# A nanobody against Gsl2998

The target is Gsl2998, a protein from cyanobacteria (Cyanophyceae); the sequence used may be one domain of it.

Target sequence: MATIHFEAEGTTAYVMDGTILRDAMLEKRIDLYKGMAKVLNCGGVGQCGTCIVDILSGIEHCSERTPVEDQKLRKKPATYRLACQTLVNGEVRVRSKP

Starting nanobody: QVQLVESGGGSAQPGGSLRLSCAVSGSIDSIAYAGWFRQAPGKQRELVARISKYYGTINYADSVKGRFTISRDNGWNTVYLQSNSLKPEDSAVYYCNVTIIDPRTPALRSYWGQGTQVTVSS

Backbone model:
Amino acid sequence: MATIHFEAEGTTAYVMDGTILRDAMLEKRIDLYKGMAKVLNCGGVGQCGTCIVDILSGIEHCSERTPVEDQKLRKKPATYRLACQTLVNGEVRVRSKP
Amino acid sequence: QVQLVESGGGSAQPGGSLRLSCAVSGSIDSIAYAGWFRQAPGKQRELVARISKYYGTINYADSVKGRFTISRDNGWNTVYLQSNSLKPEDSAVYYCNVTIIDPRTPALRSYWGQGTQVTVSS
């Protein structure tokens, strides 16, 4: 069982281990995208580089960064993840759109 | 397109050992993670162990640390779980899992085996 605390929204998701973070956020209707990313993503491009979150606690319960994340988040702190590239397996606290 | 077949399940006494194997075929060059999950009756599926192909990092559930060891062959054609010091609470269906990353739209996609039963007598 993974427990995901969404800091800004004050809500909690309870999901199975191995759940993709983006999927949990969409189920809870968390706004994942800023500005033009909302438009481009909704156009069906499917680009994972626009779903940035910050893992505030519990990063040991997240899958290791992918090479895609290393490239797209190279200028960001190590706690930043792409929600579509992150599997969760325990308790984590997440800030969307950091 | 990955196919997974688990084997090596069965019955054990408390304190015993089993070695689980997962045969992996198909498009294995895109593997990001390989691992084992388990599901006991009336419970949700839980992570047991996962290994990252890119960095080699291994994660274990706290309940199996020091008792279970995940490994794989060099070609990622077989993933193993050496399960030692088995306890009745380890009884579950064990599923092999592989997660690939699509190089075109770097989405994660998970593939699961059929499951193999592990039963540890109480």

Numbering is sequential along each chain, not by an antibody scheme. All structures and binding effects here are computed, not measured.

The site spans several target loops and a short helix. The nanobody's CDR1 and CDR2 face the target's stretch from Ser63 to Asp70, CDR3 reaches its Thr66, Val68, Gln85 and Leu87, and the framework meets its Asp17, Gly18 and Asn89. Each round changes the current lead, initially the starting nanobody, and is compared with it.

## CDR2 and CDR3 across the site

Round 1 puts tryptophan in place of Tyr54 in CDR2 and, in CDR3, alanine in place of Ile101 and leucine in place of Pro106. Predicted affinity is lower. Trp54 adds the target's Thr66 to its Pro67 contact, and Leu106 keeps proline's partners. However, the short Ala101 no longer reaches Thr66, and the binder's Ser52 lets go of the target's Glu64. These losses may outweigh the larger ring's gain.

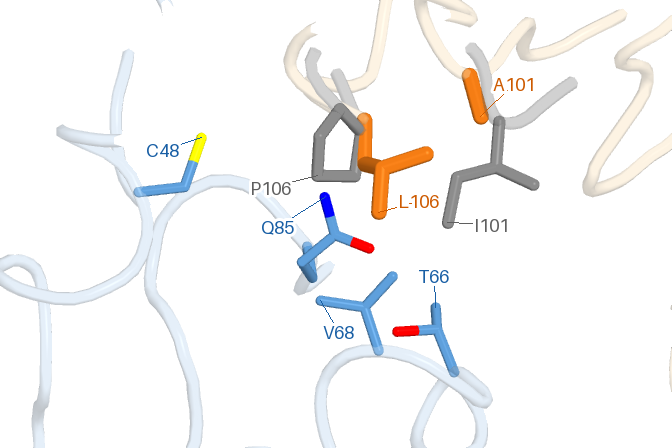
Leucine in place of Pro106 and alanine in place of Ile101 near target Thr66, Val68 and Gln85, with old side chains gray, new ones orange and target residues blue. Here and below, any dashes link polar atoms that lie close in one sampled model; the text counts only contacts that most of the models share.

Round 2 has glutamine in place of Arg50 and arginine in place of Thr57, both in CDR2. This design is expected to be a stronger binder and becomes the current lead. Gln50 gives up arginine's hydrogen bond to the target's Asn89. Where threonine hydrogen-bonded to the target's Glu64, Arg57 lies against that residue, bonds to it through its own backbone and reaches the target's Cys62 backbone. A long, positive side chain plausibly suits this acidic stretch, though neither change is tested alone.

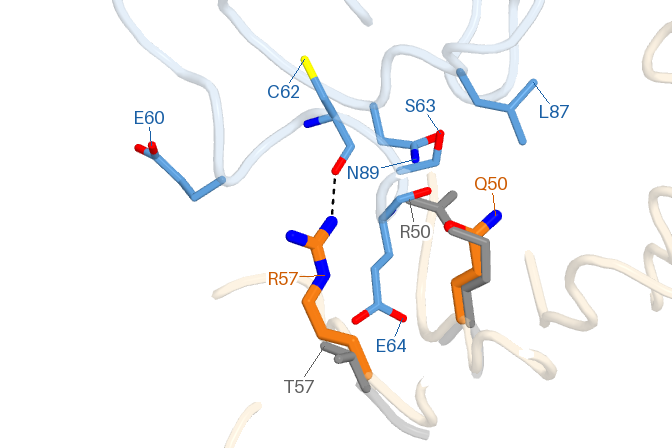
Arginine in place of Thr57 and glutamine in place of Arg50, with target Cys62, Glu64 and Asn89.

Round 3 tries arginine in place of Ser52, asparagine in place of Tyr55 and, in CDR3, tryptophan in place of Leu108. Predicted affinity is much lower. The complex cannot be modelled reliably, so the new contacts are unknown. Ser52 had bonded to the target's Glu64, Tyr55 to its Asp70, and Leu108 had nestled against its Ile20, Gln85 and Leu87. Crowding at 52 or 108 is one possible cause.

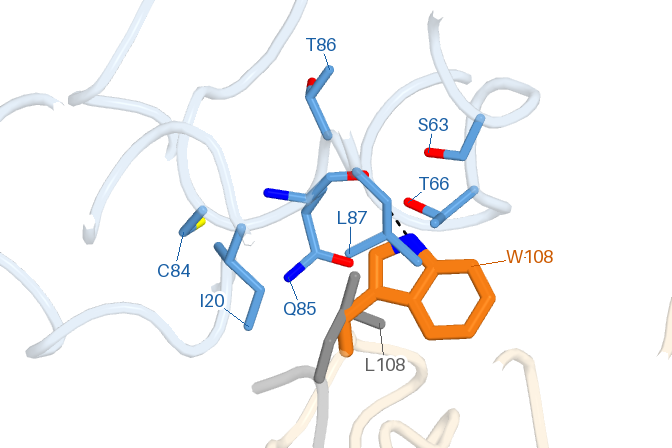
Tryptophan in place of Leu108, with target Ile20, Gln85 and Leu87.

## Around the target's Glu64 and Gln85

Round 4 places lysine in place of Tyr55. Predicted affinity is higher, and the change is carried forward. Tyrosine's hydrogen bond to the target's Asp70 becomes a salt bridge, while Lys55 still rests against the target's Glu64 and now bonds to it through its backbone. The neighboring Tyr54 gains a hydrogen bond to Asp70, although Arg57 loses its backbone bond to Glu64. Positive charge between two acidic residues is a likely reason for the gain.

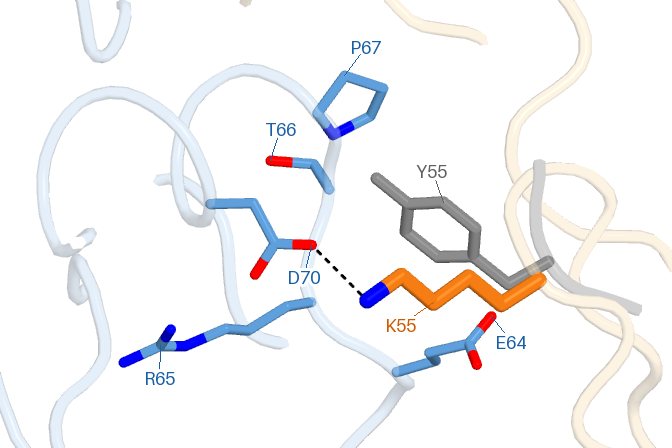
Lysine in place of Tyr55, with target Glu64 and Asp70.

Round 5 brings histidine in place of Tyr33 in CDR1, with glycine in place of both Pro106 and Ala107 in CDR3. The result is expected to bind more strongly and becomes the current lead. His33 keeps tyrosine's packing on the target's Ser63, Glu64 and Leu87 but loses its hydrogen bond. The glycines shed contacts with the target's Val68 and Val45, while Gly106 retains the backbone bond to its Gln85. Elsewhere, the backbones of Tyr54 and Arg57 gain bonds to Glu64, Ser52 loses its own, and Leu108 packs against the target's Ile20. Smaller residues may let the loops settle better, but no single change can be credited.

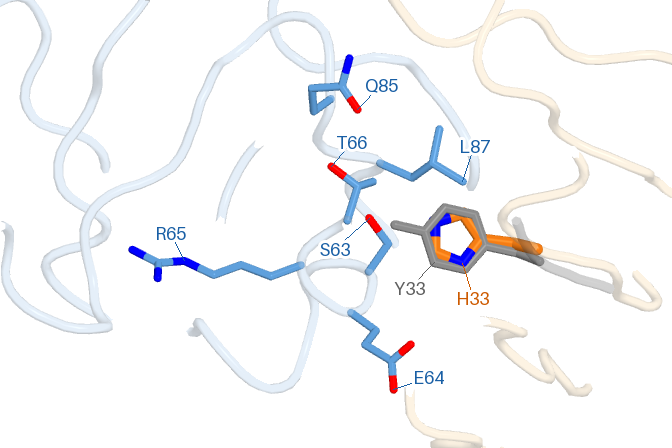
Histidine in place of Tyr33, with target Ser63, Glu64 and Leu87.

In round 6, CDR2 takes serine in place of Lys55 and glutamine in place of Gly56, while CDR3 takes glutamate in place of Gly107. A much weaker binder is expected. Glu107 forms a salt bridge with the target's Arg22, but Ser55 loses the one with its Asp70. Positions 54, 55 and 56 all lose their backbone bonds to the target's Glu64. The new CDR3 contact apparently cannot compensate.

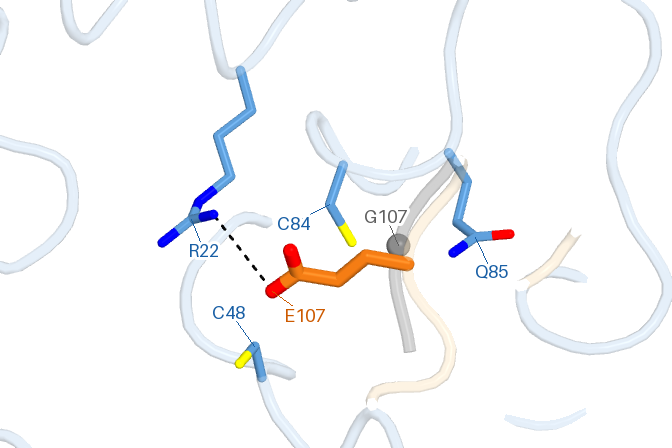
Glutamate in place of Gly107, with target Arg22 and Cys84.

## The CDR2 turn and the target's Pro67

Round 7 tests phenylalanine in place of Tyr54, and predicted affinity is lower. The ring still covers the target's Thr66 and Pro67, but without a hydroxyl it cannot hydrogen-bond to Asp70. Its backbone bond to the target's Glu64 also disappears. This isolated change suggests that the hydroxyl helps position the turn.

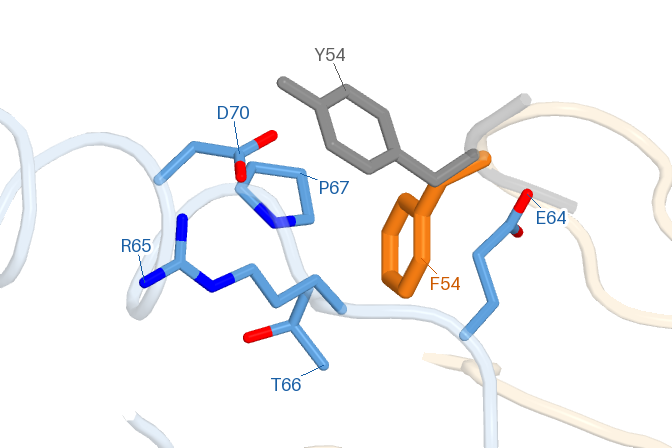
Phenylalanine in place of Tyr54, with target Thr66, Pro67 and Asp70.

Round 8 combines alanine in place of Ser52, isoleucine in place of Tyr54 and alanine in place of Gly56. Predicted affinity comes out far lower. Ala52 still touches the target's Glu64, but Ile54 retains only Pro67 among tyrosine's target partners, and Ala56 makes no lasting contact. With Lys55's backbone bond to Glu64 gone too, the turn seems to have loosened.

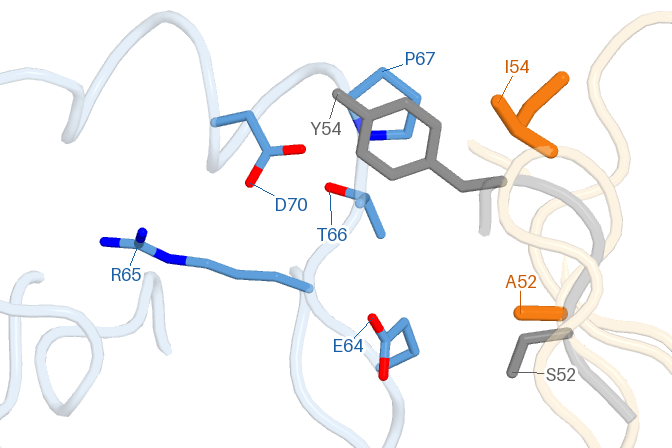
Isoleucine in place of Tyr54 and alanine in place of Ser52, with target Glu64, Pro67 and Asp70.

With glutamate in place of Tyr54, round 9 is expected to give a weaker binder. Glu54 keeps only the contact with the target's Pro67. Ser52 regains a hydrogen bond to the target's Glu64, but Lys55 loses one. Besides removing the ring, the change brings negative charge near the target's Asp70, which is probably unfavorable.

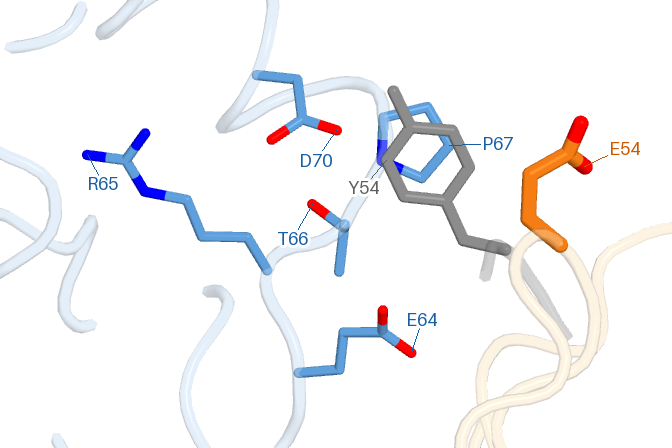
Glutamate in place of Tyr54, with target Pro67 and Asp70.

Round 10 introduces tyrosine in place of Ser52 and asparagine in place of Lys53. Predicted affinity is much lower. Tyr52 spreads across the target's Ser63 and Glu64, and the binder's His33 loses contact with both, suggesting that the ring takes its space. Tyr54 loses its backbone bond to Glu64. Lys53 had only grazed Glu64, and Asn53 has no stable partner.

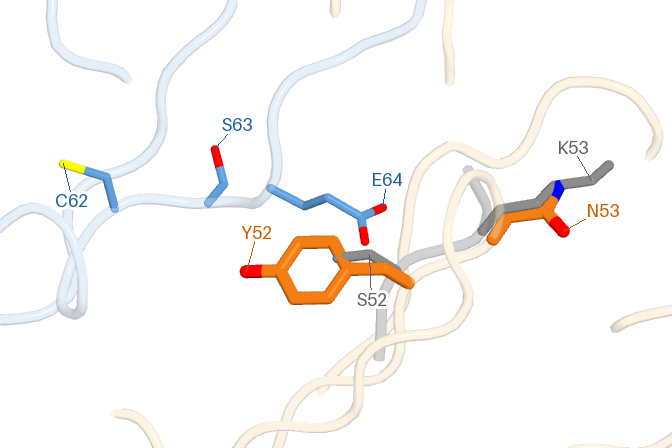
Tyrosine in place of Ser52 and asparagine in place of Lys53, with target Ser63 and Glu64.

## The CDR2 backbone and the edge of CDR3

Round 11 pairs serine in place of Gly56 with tyrosine in place of Gly107. The design is expected to be a weaker binder. Where glycine made little contact, Tyr107 packs against the target's Arg22, Gly43 and Cys84 and bonds to its Val39 backbone. Yet positions 54 to 56 again lose their backbone bonds to the target's Glu64. Glycine can adopt backbone angles that other residues resist, which may be what position 56 needs.

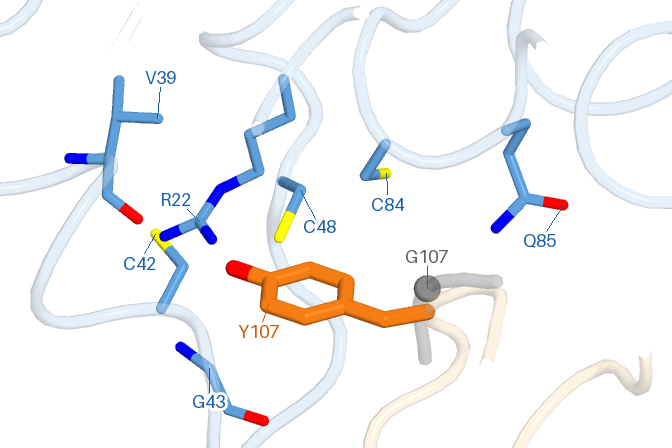
Tyrosine in place of Gly107, with target Arg22, Val39, Gly43 and Cys84.

Round 12 uses phenylalanine in place of Tyr54, isoleucine in place of Lys55 and glycine in place of Arg57. Predicted affinity is far lower. Some packing on the target's Pro67 and Glu64 survives, but these positions lose their polar links to its Cys62, Glu64 and Asp70. Nonpolar contact seems a poor substitute on this charged surface.

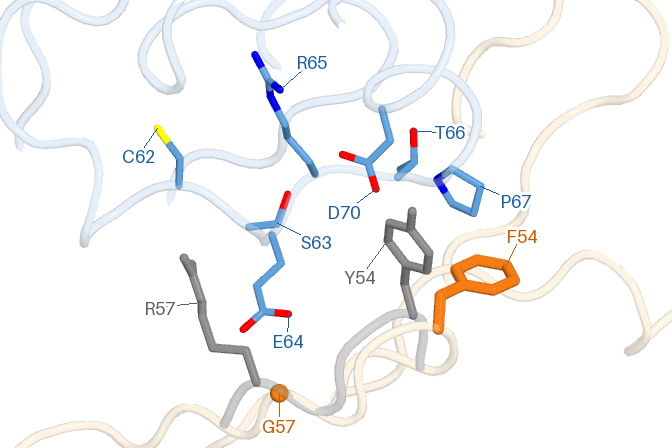
Phenylalanine in place of Tyr54 and glycine in place of Arg57, with target Cys62, Glu64, Pro67 and Asp70.

Round 13 has arginine in place of Ser52 and tyrosine in place of Arg57. A far weaker binder is expected. Both original residues lay against the target's Glu64, but no dependable binding geometry emerges to show what their replacements do. Arg52 also appears in round 3, which casts suspicion on it without isolating it.

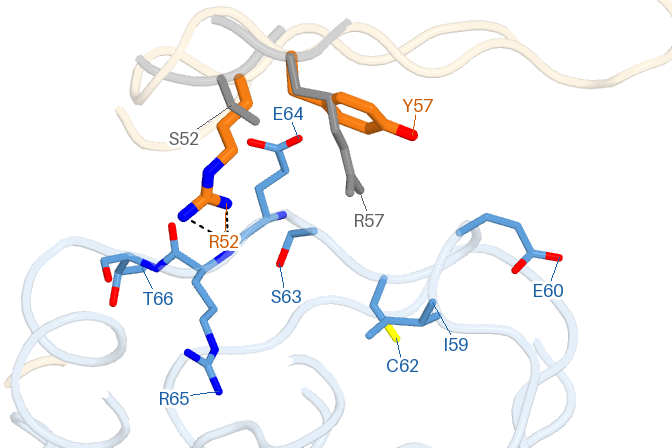
Tyrosine in place of Arg57 and arginine in place of Ser52, with target Cys62, Ser63 and Glu64.

For round 14, the changes are aspartate in place of Gly56 and, in CDR3, asparagine in place of Pro103. Predicted affinity is lower. Position 103 has no lasting target contact either way. Arg57 gains a salt bridge to the target's Glu64, but the backbone bonds from positions 54 to 56 vanish. Every replacement tried for Gly56 loses its bond, whatever the charge, pointing to backbone shape as the likely cause.

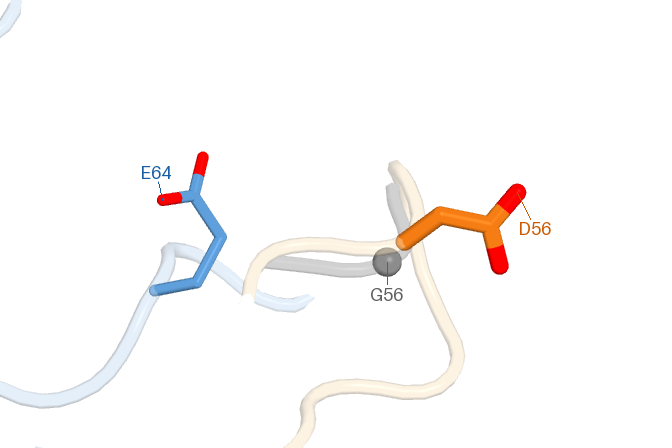
Aspartate in place of Gly56, with target Glu64.

Round 15 sets glycine in place of Tyr54 and, in CDR3, tyrosine in place of Arg104. This design is expected to be a much weaker binder. Gly54 keeps the backbone bond to the target's Glu64 but loses contact with its Thr66, Pro67 and Asp70. Tyr104 merely brushes the target's Val45, where arginine had no regular partner. The backbone bond alone appears insufficient at position 54.

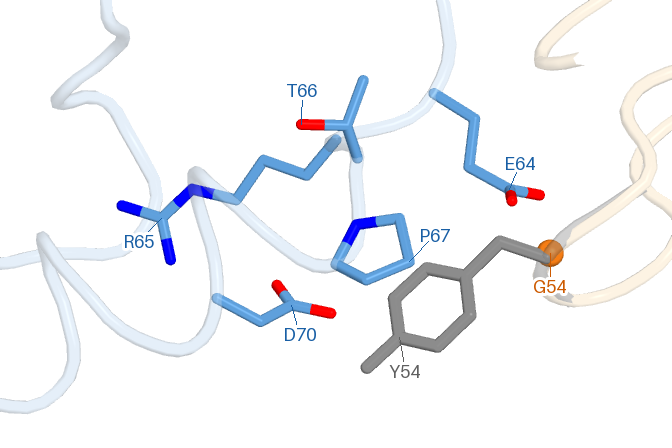
Glycine in place of Tyr54, with target Glu64, Thr66, Pro67 and Asp70.

Round 16 tries threonine in place of Ser52 and, in CDR3, leucine in place of Ile101 and arginine in place of Thr105. Predicted affinity is much lower. Thr52 gains a hydrogen bond to the target's Glu64, but His33 loses its packing there, and Tyr54 and Lys55 lose their backbone bonds. Leu101 trades the target's Thr66 for its Gln85, while position 105 remains peripheral. Even modest bulk at 52 may disturb its neighbors, though the CDR3 changes could contribute.

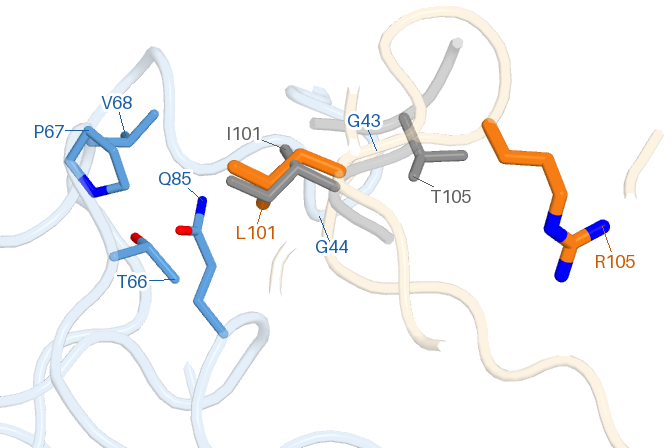
Arginine in place of Thr105 and leucine in place of Ile101, with target Gly43, Thr66 and Gln85.

## What the target wants from a binder

The best design is the one from round 5, with a confidently modelled interface and much higher predicted affinity than the starting nanobody. It carries the changes to His33, Gln50, Lys55, Arg57, Gly106 and Gly107.

Final sequence: QVQLVESGGGSAQPGGSLRLSCAVSGSIDSIAHAGWFRQAPGKQRELVAQISKYKGRINYADSVKGRFTISRDNGWNTVYLQSNSLKPEDSAVYYCNVTIIDPRTGGLRSYWGQGTQVTVSS

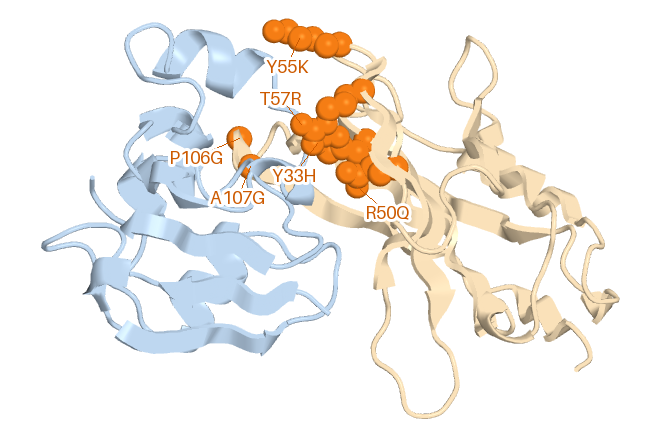
The whole final complex, with the target pale blue, the binder pale orange and side chains that differ from the start as orange spheres.

The predictions favor a CDR2 turn whose backbone, from 54 to 57, hydrogen-bonds to the target's Glu64. Single changes give the clearest support to tyrosine at 54, its ring on the target's Thr66 and Pro67 and its hydroxyl toward Asp70, and to lysine at 55, paired with that aspartate. Combined changes suggest keeping serine at 52, glycine at 56 and a long arginine at 57 that reaches the target's Cys62 backbone.

Around this turn, the favored design rests His33 on the target's Ser63, Glu64 and Leu87, and Ile101 on its Thr66. Flexible glycines at 106 and 107 lead into the hydrophobic Leu108, which packs on the target's Ile20, Gln85 and Leu87. Framework Phe37 and Leu47 meet the target's Asp17, but are never varied.

The predictions argue against bulk at 52, any side chain at 56, losing the ring or hydroxyl at 54, and removing positive charge from 55 and 57. Extra CDR3 contacts do not make up for a weakened hold on the target's Glu64 and Asp70 in any design modelled here.